Researcher: The target is an Rpn family recombination-promoting nuclease/putative transposase from Bacillaceae, possibly a single domain: MEEIKQLDKDEAEQVLKLPNSWREKGIQEGELEAQKKIALNLLKEGLPIELISRATNLDYAEIEELRGRL

The starting binder is a nanobody: QVKLQESGGGLVQPGESLTLSCAVSVRGSTPFFSGWYRQAPGKQREMVASIGSDGVAYYLDSVKGRFTVSRDNTKNTVKLQMNSLKPEDTAIYYCNAIFIYDGGVANYWGQGTQVTVSS

Structure prediction before any mutation:
């Protein structure tokens, strides 16, 4: 994200129109990290991977990888 | 504040049935998972059954077909019907409720109820 300084109205509108992909990608990455944090906590509570997958929408391989870090 | 209280434990003979009940005291929220764990002397606690807010249940293989978990969101209760009990089912049974919130998990436990199946 380029730095926004005291831009005039037209420049500010162009900056606000920066690719939605950056904002959407940031939201998607934040949601993924939150789901991984939830999955780690559920693993610590002893839940089976099937339930963790249902709660987080992570696949079994992703959850197994997280389990290995414990 | 969330509080859980189990009831329905007792001493039974092999092949008999028991129904455990868990009263979940909660304000304005519904657990994502509610379930039952058990711990026998000298063993680690293990999940016996869990049921999601969607009504889909999970069971430990050794109890599948004999135990049935259910939840009543109107009364905030979770029940475990235990049929065909075996001495190996002897344990303290704990109910739990798992809440999932933004970035976190909260797991609340009851005090436990003893189930003893005579040998």
């Amino acid at each position: 994200m380029e730095e926004i300084k005291q831009l005039d109205k037209d420049e500010a509108e162009q900056v606000l129109k920066l690719p939605n992909s950056w904002r959407e990608k940031g939201i998607q990455e934040g949601e993924l990290e939150a789901q991984k944090k939830i999955a780690l906590n559920l693993l610590k509570e002893g839940l089976p991977i099937e339930l963790i997958s249902r709660a987080t929408n992570l696949d079994y391989a992703e959850i197994e990888e997280l389990r290995g870090r414990l | 504040q969330v509080k859980l209280q189990e009831s329905g434990g007792g001493l039974v003979q092999p092949g008999e049935s028991l129904t455990l009940s868990c009263a979940v005291s909660v304000r304005g929220s519904t657990p994502f998972f509610s379930g039952w764990y058990r711990q026998a002397p000298g063993k680690q606690r293990e999940m016996v059954a869990s049921i999601g807010s969607d009504g889909v249940a999970y069971y430990l293989d050794s109890v599948k077909g004999r135990f049935t978990v259910s939840r009543d969101n109107t009364k905030n209760t979770v029940k475990l019907q235990m049929n065909s009990l075996k001495p190996e089912d002897t344990a303290i049974y704990y109910c739990n409720a798992i809440f999932i919130y933004d970035g976190g998990v909260a797991n609340y436990w009851g005090q436990g109820t003893q189930v003893t199946v005579s040998s």

Where do they meet?

Modeller: On the target's helices and the loop carrying L47 and P48. Its hydrophobic I38, L42, L47, L51 and A55 lie among polar N41, E45, E50 and R54. Nanobody numbering is sequential. All structures and outcomes here are computed, and none has been checked by experiment.

Researcher: Each variant builds on the parent, the best design so far. What about Y101D+N107D in CDR3? Y101 has no steady contact, while N107 hydrogen-bonds to the target's E45.

Modeller: The pair is predicted to impair binding severely, and no reliable pose emerges. Aspartate cannot donate that hydrogen bond and probably repels E45, though Y101D may contribute.

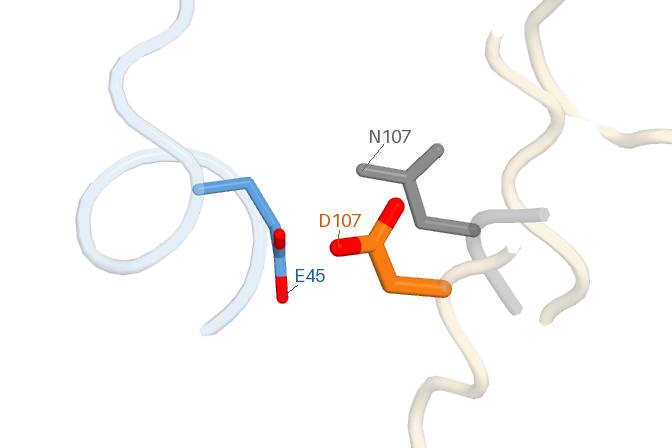
N107D beside E45, with the old side chain gray, the new one orange and target residues blue. Throughout, dashed lines are the polar contacts of just the one model drawn; the description keeps to bonds found in a majority of the models.

Researcher: And F33M+V56Q? In CDR1, F33 rests on the target's L47, L51 and A55; in CDR2, V56 meets R54.

Modeller: Predicted binding is greatly impaired, and the placement is uncertain. Flexible methionine may fill that hydrophobic patch less well than a ring, but glutamine could also be responsible.

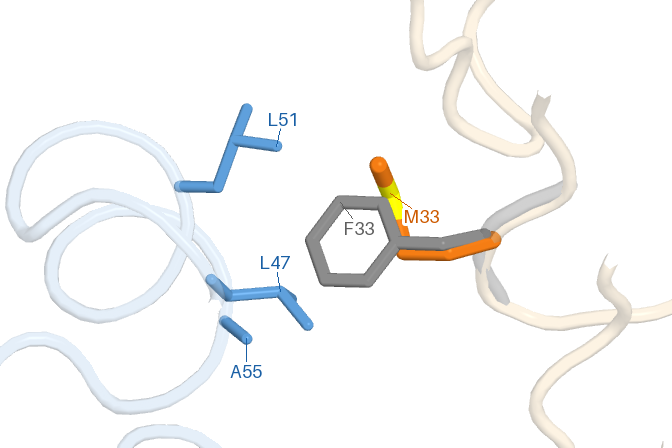
F33M overlaid on the parent's pose, with the target's L47, L51 and A55.

Researcher: F33L+I100V shrinks that same ring to leucine and shortens CDR3's I100, which touches the target's I38.

Modeller: This is predicted to impair binding, with no dependable pose. Both stay hydrophobic, so lost bulk or altered shape at either position may matter.

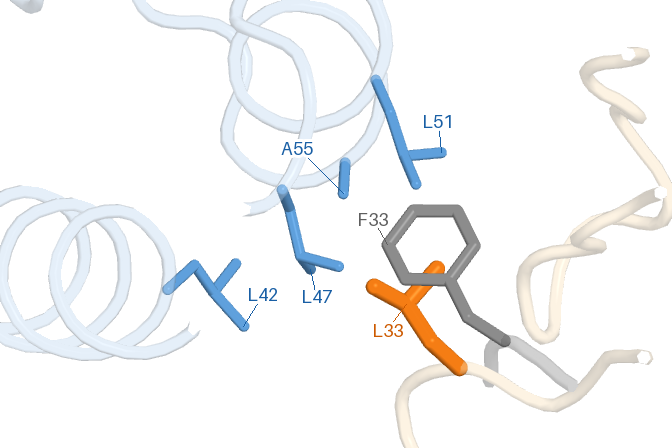
F33L with the target's L42, L47, L51 and A55.

Researcher: What about F33L+Y58H? CDR2's Y58 lies against the target's P48, E50 and L51.

Modeller: It is predicted to impair binding sharply, leaving the pose unresolved. Smaller, more polar histidine may cover P48 and L51 poorly, compounding any cost of F33L.

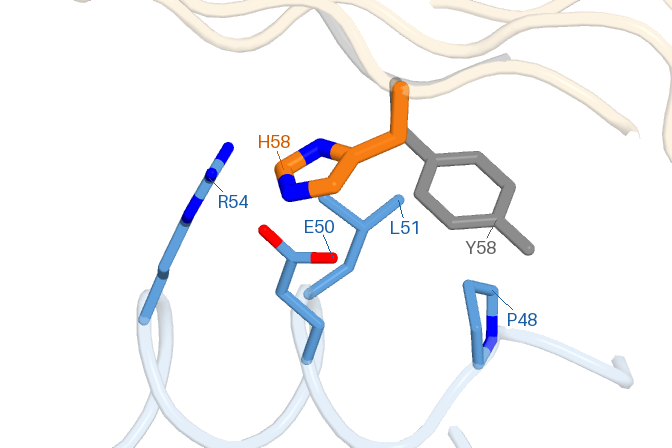
Y58H overlaid on the parent's pose, with the target's P48, E50, L51 and R54.

Researcher: F33W+V56I enlarges the residues facing the target's leucines and R54. How does it fare?

Modeller: The prediction is impaired binding, without a trustworthy pose. Methionine, leucine and tryptophan at 33 all accompany losses, suggesting phenylalanine fits best, although none is tested alone.

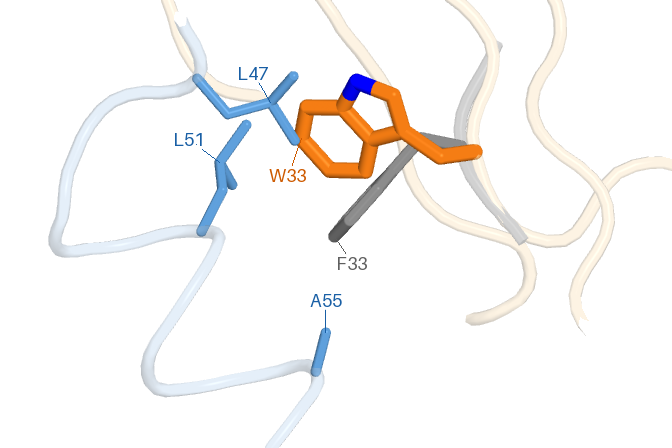
F33W overlaid on the parent's pose, with the target's L47, L51 and A55.

Researcher: And S50Y+G103S? CDR2's S50 grazes the target's L51, and CDR3's G103 brushes K37.

Modeller: Together they are predicted to impair binding. No clear pose shows why, though tyrosine may be too large for serine's space.

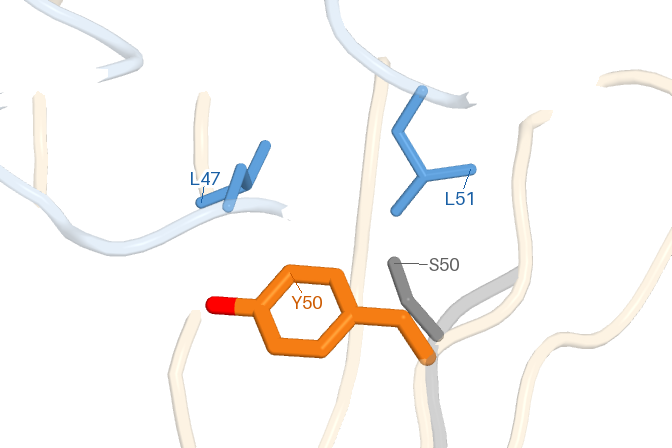
S50Y with the target's L47 and L51.

Researcher: V56F+G103T alters the valine on the target's R54 and that glycine near K37.

Modeller: This is predicted to improve binding and becomes the parent. F56 spreads across E50, L51 and R54, while T103 only skims N41. The ring plausibly helps by covering leucine and the charged residues' aliphatic stems, though neither change is isolated.

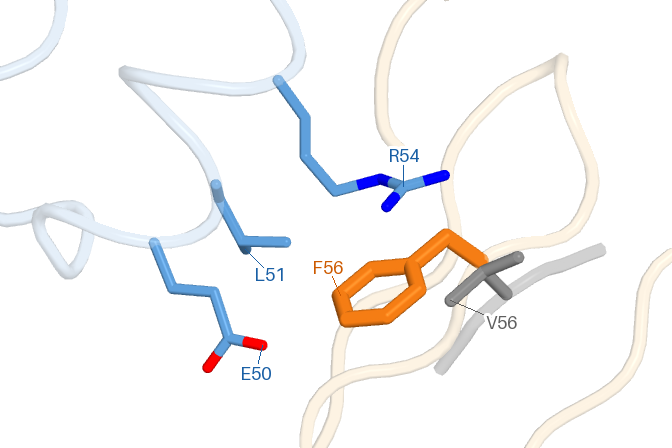
V56F with the target's E50, L51 and R54.

Researcher: What of F32Y+I98D? CDR1's F32 contacts the target's A55, and CDR3's I98 contacts L47.

Modeller: Binding is predicted to be heavily impaired, with no convincing pose. Burying a charge against L47 is the likelier problem, but tyrosine's hydroxyl may also count.

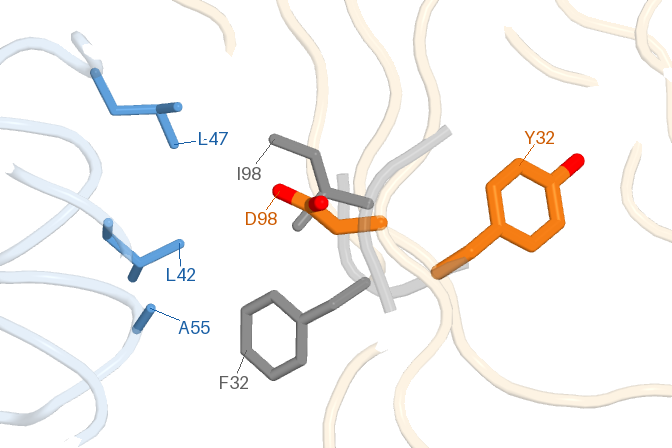
F32Y+I98D overlaid on the parent's pose, with the target's L42, L47 and A55.

Researcher: In CDR3, D102M+V105W? D102 lightly touches the target's A34 and I38; V105 sits against N41 and L42.

Modeller: These are predicted to impair binding badly, and the docking is uncertain. Tryptophan may overcrowd a spot that suits compact valine.

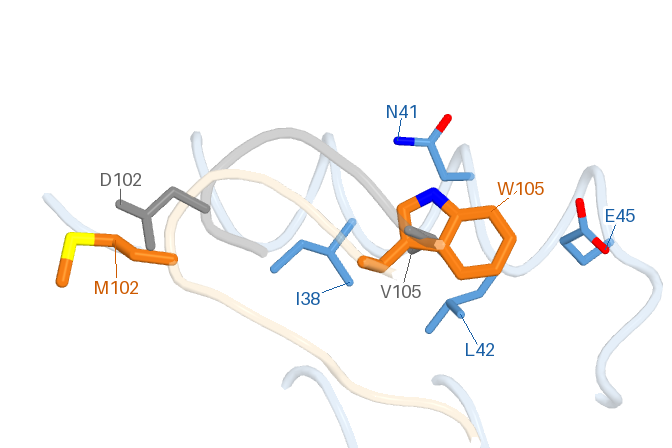
D102M+V105W with the target's I38, N41, L42 and E45.

Researcher: And Y58V+T103Y? In this parent, Y58 covers the target's P48 and L51, and T103 skims N41.

Modeller: The variant is predicted to impair binding. V58 keeps both partners and Y103 reaches A34, but the binder's framework M47 loses contact with the target's L47. Valine may offer too little surface.

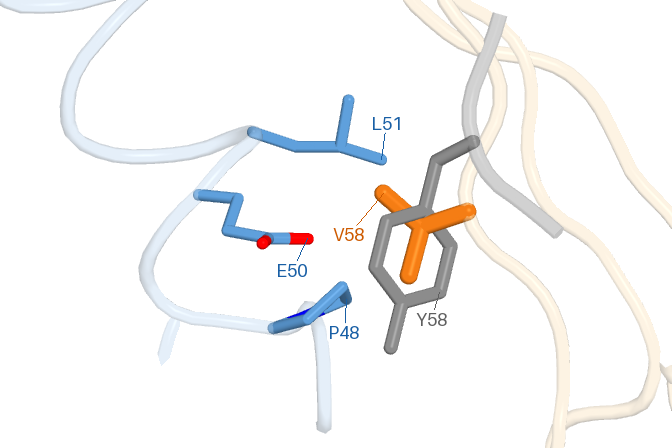
Y58V with the target's P48, E50 and L51.

Researcher: What about Y101T+N107G? Y101 now grazes the target's I38, and N107 still bonds to E45.

Modeller: A large impairment of binding is predicted, with no settled pose. Glycine, like aspartate, removes the side-chain donor for E45. However, both variants also replace Y101, so either position could be responsible.

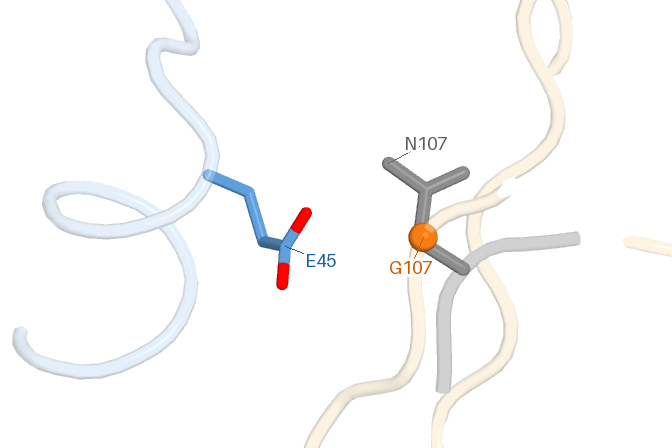
N107G with the target's E45.

Researcher: I98W+Y101W puts tryptophans where the binder meets the target's L47 and grazes I38.

Modeller: That is predicted to impair binding greatly, and no credible pose appears. Position 98 may need a modestly sized hydrophobic residue, or Y101 may support the loop.

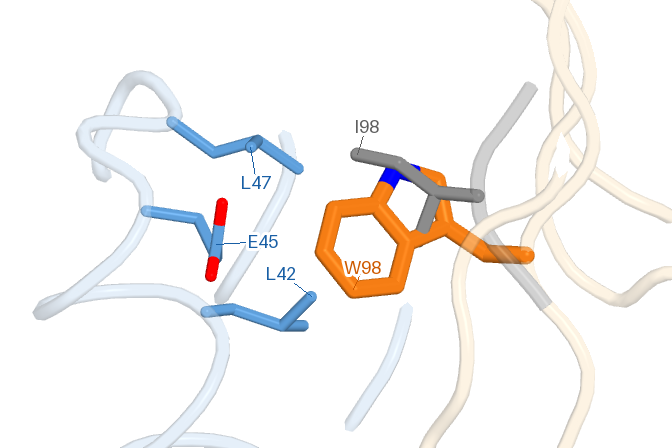
I98W with the target's L42, E45 and L47.

Researcher: And I100V+G104D? I100 rests on the target's I38, while G104 just reaches N41.

Modeller: The pair is predicted to improve binding and is carried forward. V100 retains I38, and D104 remains marginal at N41. Elsewhere, T103 settles against A34 and K37, and Y58 regains E50, so CDR3 may sit better. This also points to F33L in the earlier F33L+I100V loss, although the parent differs.

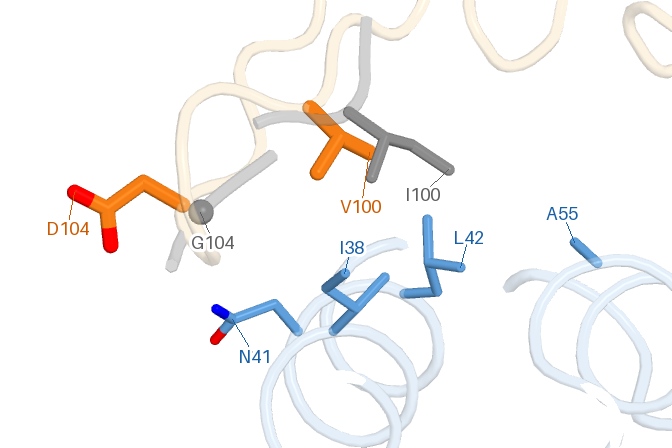
I100V+G104D with the target's I38, N41, L42 and A55.

Researcher: What about Y58F+T103E? Y58 touches the target's P48, E50 and L51. T103 now meets A34, K37 and I38, with a backbone hydrogen bond to N41.

Modeller: Here the prediction is impaired binding. F58 keeps its partners. E103 keeps the backbone bond and gains a salt bridge to K37, but loses I38. An exposed ion pair may not repay that lost packing, or tyrosine's hydroxyl may matter.

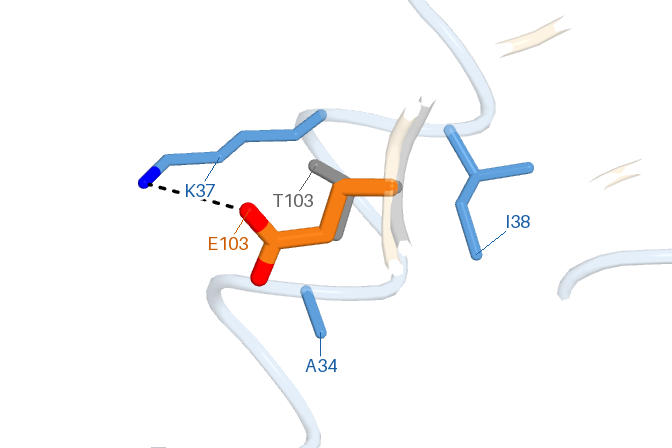
T103E with the target's A34, K37 and I38.

Researcher: And D104T+V105Y? D104 brushes the target's N41; V105 contacts N41 and L42.

Modeller: They are predicted to impair binding drastically, leaving no reliable placement. A large ring at 105 again accompanies a loss, consistent with crowding, though D104T may share responsibility.

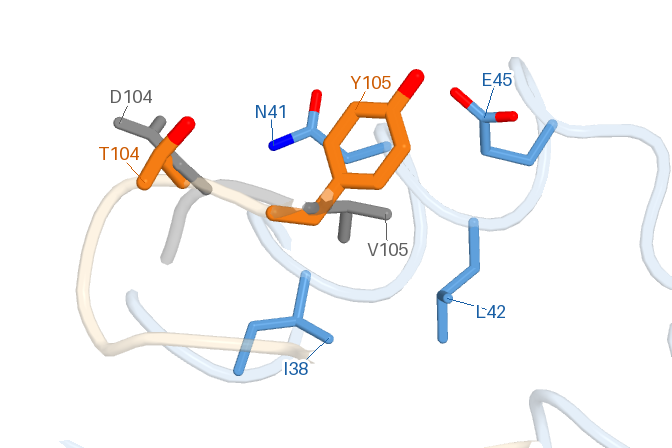
D104T+V105Y overlaid on the parent's pose, with the target's I38, N41, L42 and E45.

Researcher: How does F32L+G52L fare? F32 lies on the target's A55, and CDR2's G52 has no lasting contact.

Modeller: It is predicted to improve binding, making it the new parent. L32 keeps A55, while L52 reaches R54 and A55. Leucine probably fills space that glycine leaves empty, perhaps helped by the smaller residue at 32.

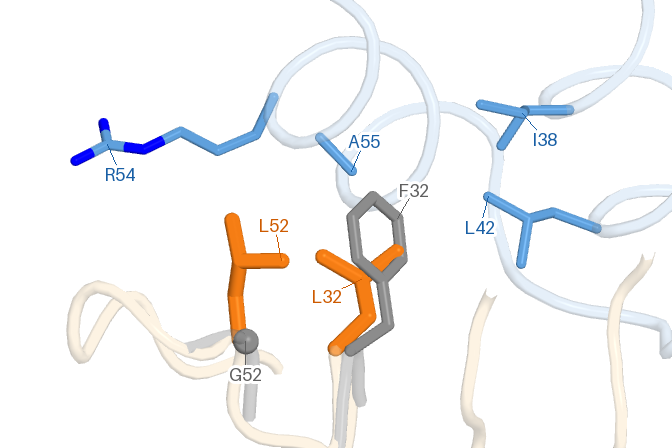
F32L+G52L with the target's I38, L42, R54 and A55.

Researcher: And D102E+V105K? D102 grazes the target's I38, and V105 still sits on N41 and L42.

Modeller: This is predicted to impair binding strongly. The pose shifts, and E102 has no steady contact. K105 keeps N41 and forms a salt bridge with E45 but leaves L42. Every replacement of V105 is longer and accompanies a large loss, suggesting a snug hydrophobic fit, though each comes with another change.

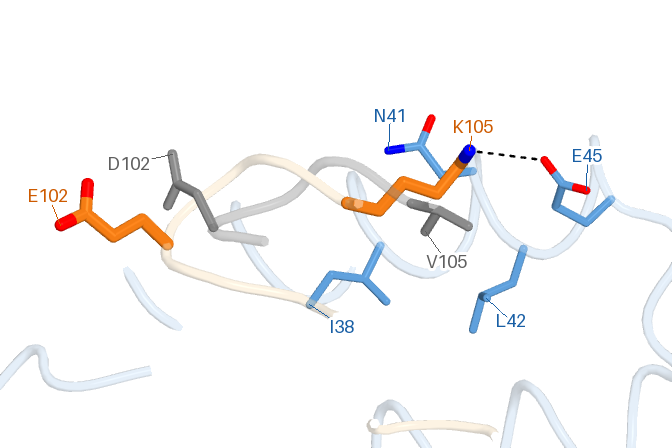
D102E+V105K with the target's I38, N41, L42 and E45.

Researcher: Which design is best overall?

Modeller: The one carrying F32L+G52L+V56F+I100V+G103T+G104D. It is predicted to improve binding greatly over the start, with moderate confidence in the interface.

Its sequence is: QVKLQESGGGLVQPGESLTLSCAVSVRGSTPLFSGWYRQAPGKQREMVASILSDGFAYYLDSVKGRFTVSRDNTKNTVKLQMNSLKPEDTAIYYCNAIFVYDTDVANYWGQGTQVTVSS

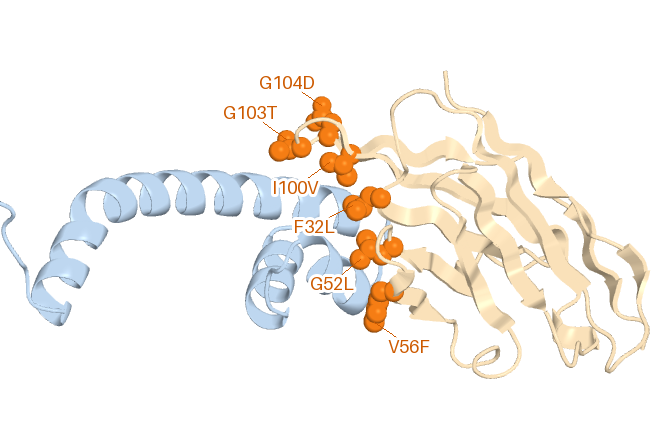
The final complex, with the target pale blue, the binder pale orange and side chains differing from the start as orange spheres.

Researcher: What does this target want from a binder?

Modeller: The predictions favor closely fitted hydrophobic coverage, with the caveat that all changes come in pairs. Binder F33 covers the target's L42, L47, L51 and A55. Aromatic F56 and Y58 share L51, with F56 extending to E50 and R54, and Y58 to P48. Leucines at 32 and 52 meet A55.

In CDR3, they favor compact branched side chains: I98 on L47, V100 on I38, T103 against A34, K37 and I38, and V105 on N41 and L42. Polar contacts complete the interface, with N107 bonding to E45, T103's backbone to N41, and binder D54 pairing with target R54.

They disfavor replacing F33 or Y58, bulk or charge at 98 and 105, losing the donor at 107, and trading hydrophobic packing for a salt bridge.